Client: The target is an ACT domain protein from Blastomonas.

Target sequence: MSCENWRFEVEAMIDPQSLLRVLGYFAQRSVVPDALQMRVGDDKMTISLTVSDLARAHALIVAAKLEQIVLVQSVRLDELEQTERERAAA

Starting nanobody sequence: QVQLQESGGGLVQPGGSLRLSCAASGRDFSILAASWFRQAPGKEREFVATADLIDGSTFYADSVQGRFTVSRDNAKNTVYLQMNSLKPEDTAVYYCAILAREGGLVLRVYWGQGTQVTVSS

The two are predicted to dock like this:
Amino acid sequence: MSCENWRFEVEAMIDPQSLLRVLGYFAQRSVVPDALQMRVGDDKMTISLTVSDLARAHALIVAAKLEQIVLVQSVRLDELEQTERERAAA
Amino acid sequence: QVQLQESGGGLVQPGGSLRLSCAASGRDFSILAASWFRQAPGKEREFVATADLIDGSTFYADSVQGRFTVSRDNAKNTVYLQMNSLKPEDTAVYYCAILAREGGLVLRVYWGQGTQVTVSS
Repeated sequence: MSCENWRFEVEAMIDPQSLLRVLGYFAQRSVVPDALQMRVGDDKMTISLTVSDLARAHALIVAAKLEQIVLVQSVRLDELEQTERERAAA
Repeated sequence: QVQLQESGGGLVQPGGSLRLSCAASGRDFSILAASWFRQAPGKEREFVATADLIDGSTFYADSVQGRFTVSRDNAKNTVYLQMNSLKPEDTAVYYCAILAREGGLVLRVYWGQGTQVTVSS
């Protein structure tokens, strides 16, 4: 099974629980994201997470579960090249 | 504009078999992975099976390992879940989810509407 690096882009309701619920899912799976950024916009929160070494079939499971969180409105994924991951870690 | 239609659900006796289908349609899309989830009344939607449609690898929840098989039609955008040796605890609405790129944009998850599977004597 091939493993890839991913960026998850989550749009969620502006709510004190939104970030906690998203991170709670990763904690339940014993996954620590490589990077996390959160910004509160005019009408939504954007939570961006980078995750290393995740098989494509498992990335689908993660995105699907994140979309089931009631406060989450959408999830998009980018498959990252190894060079981008190496640069971000430096 | 990617649309999914599940079919093949129904009522079956314990020990029986069903094959679920998930047909994807739309314009200018490509499917990279497909998964099946199920939701019983009063429970959270749970993972059942997943397949990488590029490298062909598959992964199953422990509760269905050895009984369920994910496959695809190479000529069509259709994914299947073969369910054998069905048990009453397999009773649920089954949902298909796909990871797809539409029009060369970022990847998104698309869901079907679900199909009911009932295992009862």

Consultant: Every structure and outcome here is a computational prediction, not a laboratory measurement.

Client: For the first trial, tell me whether D52H, in the nanobody's CDR2, leaves it binding better or worse than the starting design.

Consultant: Far worse, by prediction. D52 lies against target R56 and forms a salt bridge with it, while the histidine variant has no reliable bound pose. Histidine is mostly uncharged, so it probably cannot replace that pairing. The starting design remains the current lead.

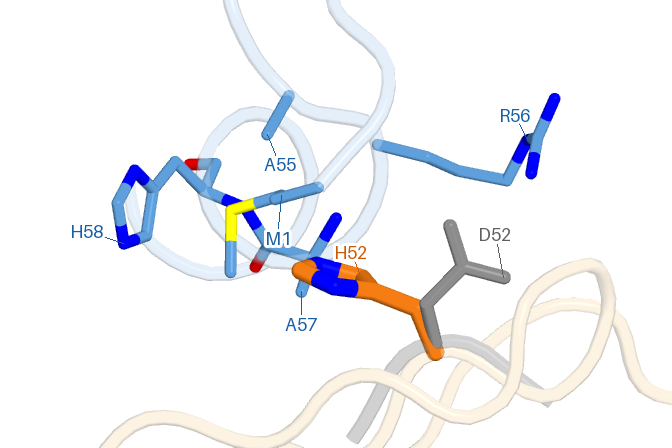
D52H laid onto the earlier pose near target R56 and A57, with the old side chain gray, the new one orange and target residues blue. Throughout, dashed lines are the polar contacts of just the one model drawn; the text counts only contacts that most of the models share.

Client: Does L99Y, in CDR3, improve binding?

Consultant: No, predicted binding is much worse. L99 makes hydrophobic contact with target L60 and L77, bridging a helix and a strand. With tyrosine the binder cannot be placed convincingly, perhaps because the larger ring does not fit there.

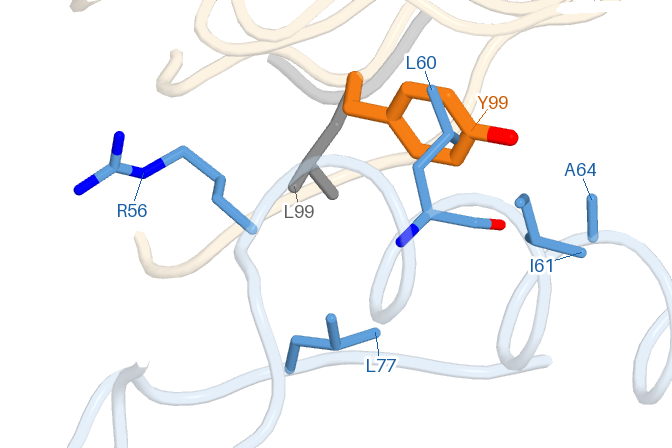
L99Y laid onto the earlier pose, near target L60 and L77.

Client: What is the expected affinity change for L107I, also in CDR3?

Consultant: An increase. L107 touches target W6 and L77, and its backbone hydrogen-bonds to that of L77. Isoleucine keeps both interactions with L77 and trades W6 for target E79, while binder L32 loses contact with target R56. Beta-branched residues favor extended backbones, which may help this pairing with a target strand. L107I is carried into the current lead.

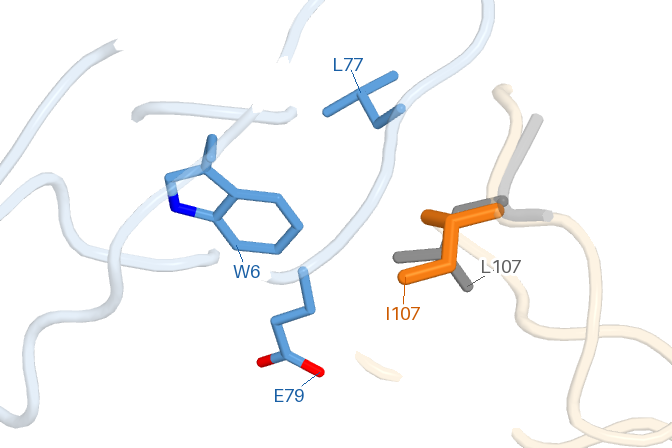
L107I beside target W6, L77 and E79.

Client: Is S35N, in CDR1, harmful or helpful to the complex?

Consultant: Very harmful, as modelled. The small serine rests against target L60, and asparagine leaves the binding mode uncertain. There may be too little room for its amide.

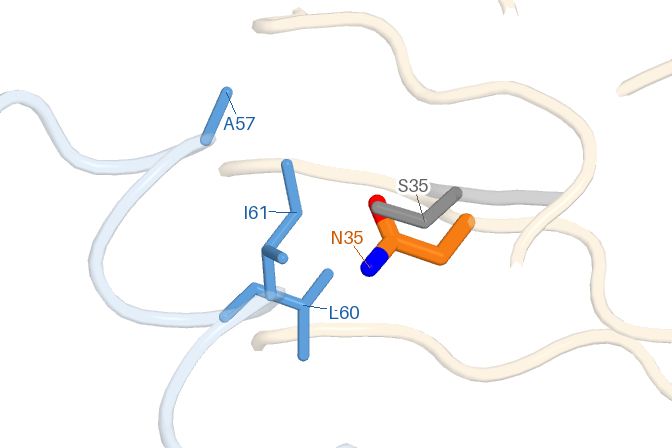
S35N near target A57, L60 and I61.

Client: Tell me whether I54R, in CDR2, binds better or worse than the current lead.

Consultant: The prediction is far worse. I54 packs against target R56, and arginine replaces that contact with a nearby positive charge. Repulsion is the likely cause, and binder L32 regaining its contact with R56 does not make up for it.

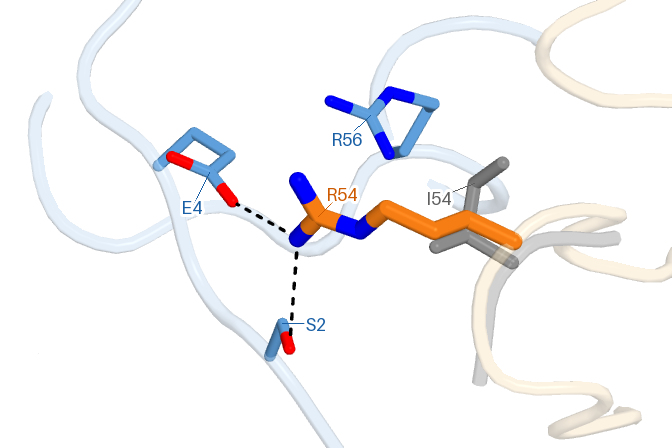
I54R near target S2, E4 and R56.

Client: Does I107S improve binding?

Consultant: No, it weakens predicted binding. Serine retains the backbone hydrogen bond to target L77 but gives up isoleucine's packing against L77 and E79. This suggests that the side chain contributes something beyond the backbone pairing, and I107 stays.

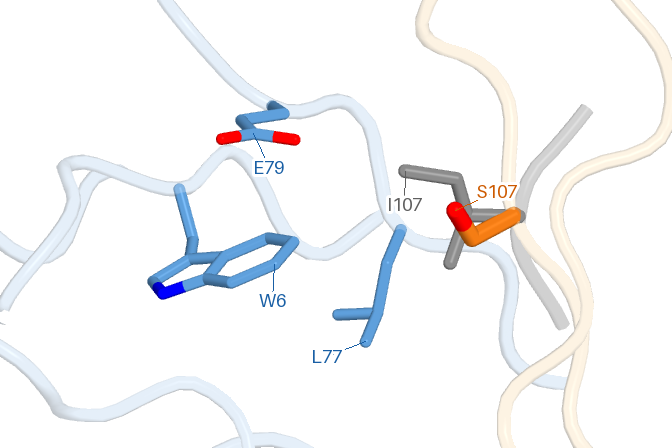
I107S beside target W6, L77 and E79.

Client: What affinity change is expected for S35Y?

Consultant: A large decrease. Where serine fits against target L60, tyrosine yields no dependable pose. As with asparagine, crowding against the target helix is a plausible reason, and retaining a hydroxyl is evidently not enough.

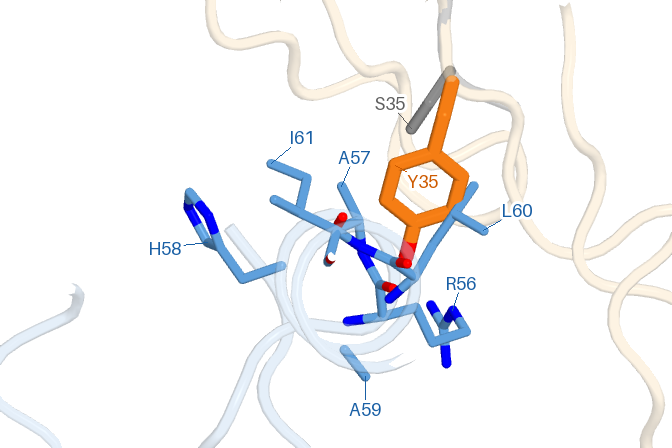
S35Y laid onto the earlier pose, near target A57, L60 and I61.

Client: Is A97Y, at the base of CDR3, harmful or helpful?

Consultant: Strongly harmful in the prediction. A97 only grazes target L60, and the tyrosine variant has no well-defined placement. A light contact need not mean there is a cavity to fill, and the ring probably exceeds the space available.

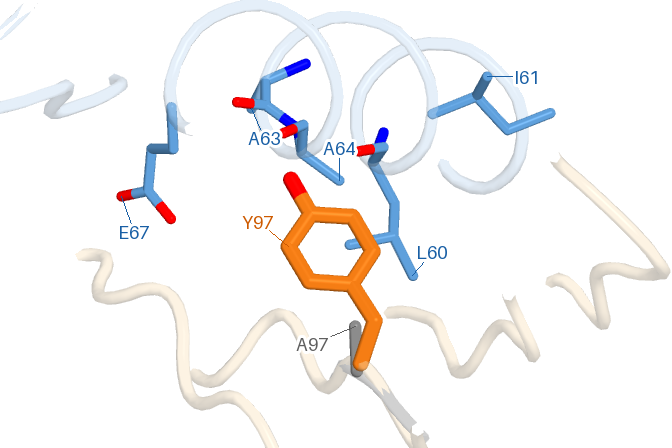
A97Y laid onto the earlier pose, near target L60, A63 and A64.

Client: Tell me whether V109H, in CDR3, leaves binding better or worse.

Consultant: Much worse, as computed. V109 sits against L60 and A63, a nonpolar patch on the target helix. With histidine the complex is too uncertain to read contacts from, but a larger, polar ring seems a poor match for that patch.

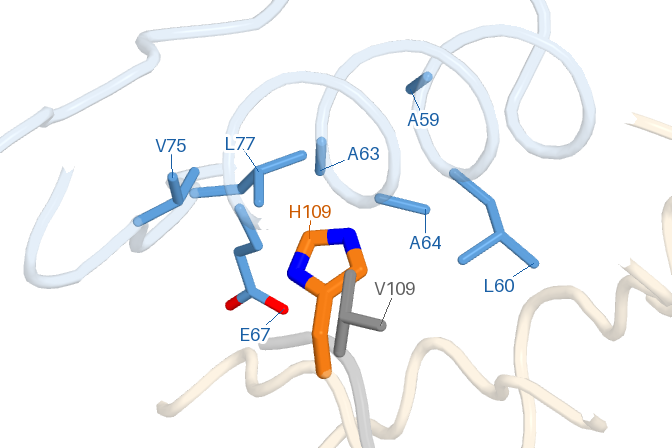
V109H laid onto the earlier pose, near target L60, A63 and L77.

Client: Does T50L, in CDR2, improve binding?

Consultant: No, predicted binding falls sharply. T50 hydrogen-bonds to the backbone of target A57 and nestles against A57 and I61. The leucine variant has no trustworthy pose. It lacks the hydroxyl and adds bulk, and either could be responsible.

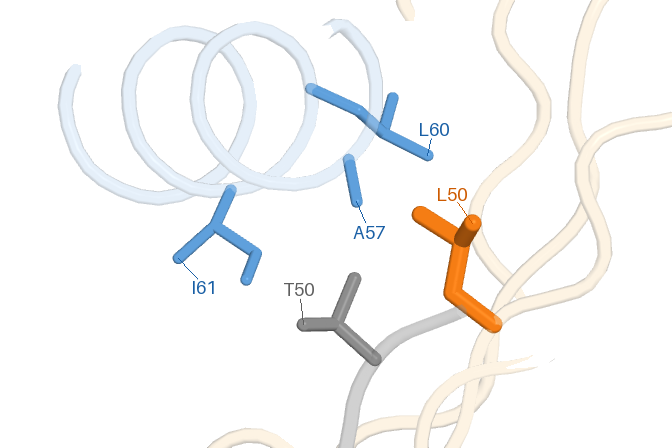
T50L near target A57, L60 and I61.

Client: What is the expected affinity change for S35I?

Consultant: A steep decrease. Isoleucine might seem a natural partner for target L60, which serine touches, yet no convincing complex emerges. Polar, aromatic and aliphatic replacements all fare badly here, and all are larger than serine, so size is the likeliest problem.

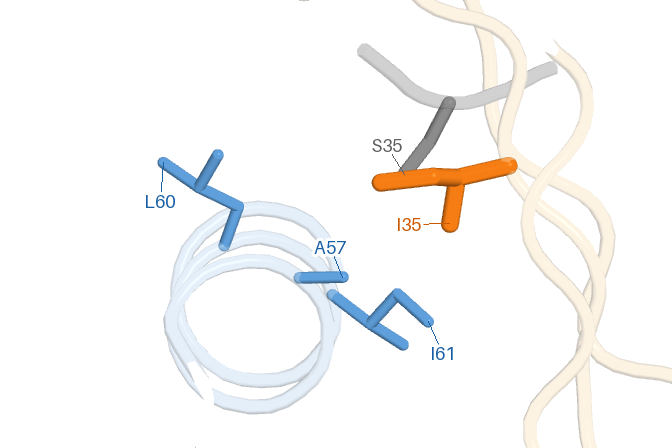
S35I near target A57, L60 and I61.

Client: Is L99I harmful or helpful to the complex?

Consultant: It is predicted to be very harmful. Leucine reaches target L60 and L77, whereas its isomer leaves the binder's position unresolved. Together with the tyrosine result, this suggests that the site depends on leucine's particular shape as well as its hydrophobicity.

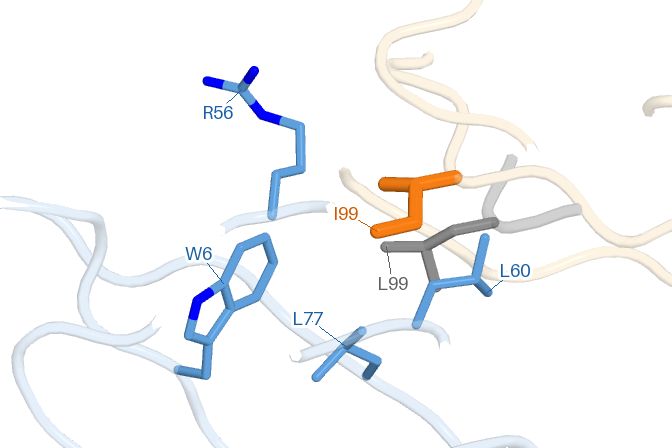
L99I near target W6, L60 and L77.

Client: Tell me whether D52E binds better or worse than the current lead.

Consultant: Far worse in the prediction. Glutamate keeps the charge that aspartate uses in its salt bridge with target R56, but gives no reliable pose. Its extra methylene may misplace the carboxylate, so reach appears to matter even when the charge is preserved.

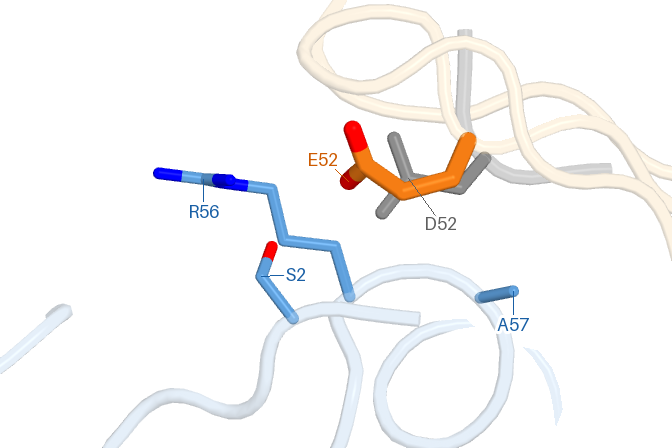
D52E near target S2, R56 and A57.

Client: Does L105G, in CDR3, improve binding?

Consultant: Yes, predicted binding improves. L105 only brushes target D78, and glycine makes no consistent target contact, so the contacts do not explain the gain. Glycine might ease the turn of the loop, or it may help to shed a little-used hydrophobic side chain. L105G joins L107I in the current lead.

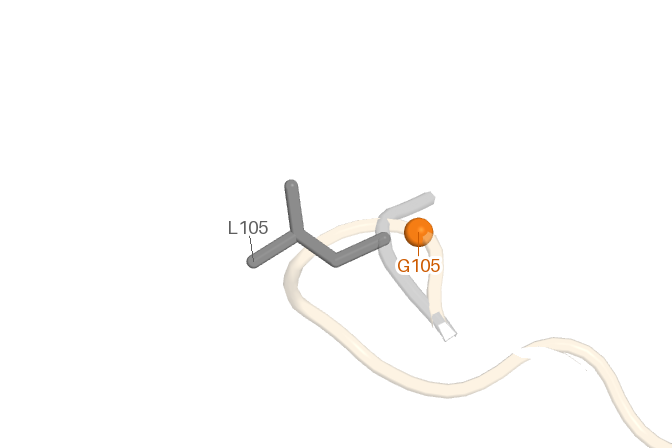
L105G, with no target residue close enough to be drawn.

Client: What affinity change is expected for I107Y?

Consultant: A large decrease. Tyrosine keeps isoleucine's backbone hydrogen bond to target L77 and its packing against L77 and E79, and adds contact with target W6 and a hydrogen bond to E79. Elsewhere, however, binder R101 loses its salt bridge to E79, and binder T50 loses its hydrogen bond to target A57. Accommodating the ring may cost more than the local gains are worth.

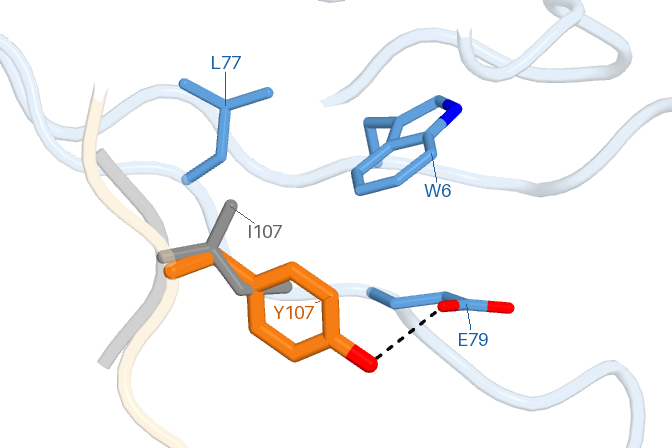
I107Y beside target W6, L77 and E79.

Client: Is T50F harmful or helpful?

Consultant: Very harmful, as modelled. Threonine's hydrogen bond to target A57 and contact with I61 disappear, the ring lies against target R56, A57 and L60, and the pose shifts. Binder F37 gains contact with target L60, binder E44 a salt bridge to target K65, and binder R45 a backbone hydrogen bond to target Q68. Meanwhile, binder A33 and S35 come away from L60, and binder D52 stops packing against R56. As with leucine, added bulk and a missing hydroxyl probably spoil the close fit.

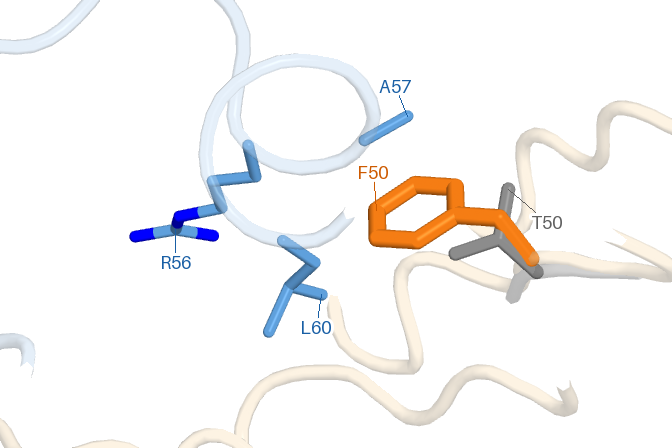
T50F near target R56, A57 and L60, with the old binder laid onto the new pose.

Client: Tell me whether A97K leaves binding better or worse.

Consultant: Much worse, by prediction. Alanine lightly touches target L60, and with lysine no credible bound arrangement appears. Like tyrosine, lysine is probably too large, and burying its charge could add a further penalty.

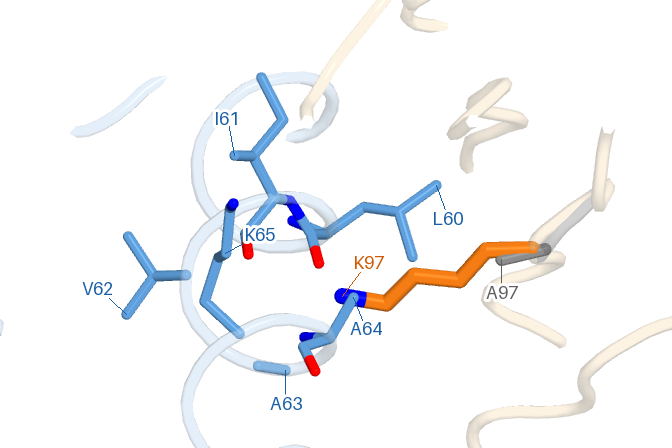
A97K laid onto the earlier pose, near target L60, I61 and A64.

Client: Which design comes out best overall?

Consultant: The one carrying L105G+L107I. It is predicted to bind far better than the starting design, with moderate confidence in the modelled interface.

Final sequence: QVQLQESGGGLVQPGGSLRLSCAASGRDFSILAASWFRQAPGKEREFVATADLIDGSTFYADSVQGRFTVSRDNAKNTVYLQMNSLKPEDTAVYYCAILAREGGGVIRVYWGQGTQVTVSS

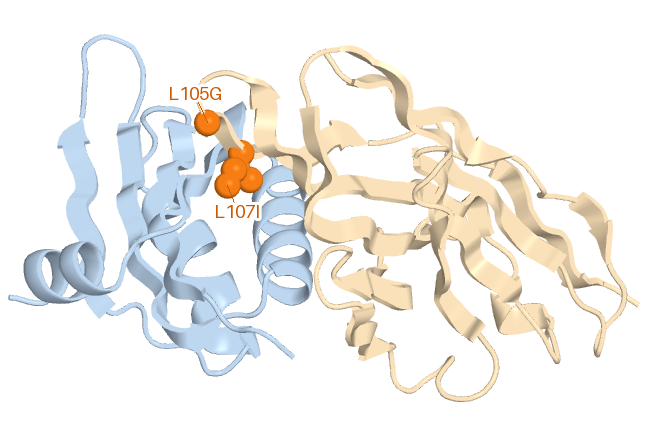
The whole final complex, with the target pale blue, the binder pale orange and the L105G+L107I positions as orange spheres.

Client: What does this target want from a binder?

Consultant: The predictions favor a close fit along the target helix around L60, supplied by binder A33, S35, L99 and V109. They favor small residues at binder positions 35 and 97, leucine at 99, a compact nonpolar valine at 109, and threonine at 50 to hydrogen-bond with the backbone of target A57. Target R56 is best served by binder D52, a short acid, with nonpolar I54 alongside. The binder's framework residues F37, R45, F47 and W111 cover more of the helix, though no trial tests them.

At the target strand, the predictions favor backbone pairing with L77 supported by isoleucine at binder position 107, with glycine at 105 and a salt bridge from binder R101 to target E79. They disfavor extra bulk against the helix, positive charge beside target R56, and new contacts that come at the expense of existing ones. Even conservative substitutions at binder positions 52 and 99 are predicted to be costly.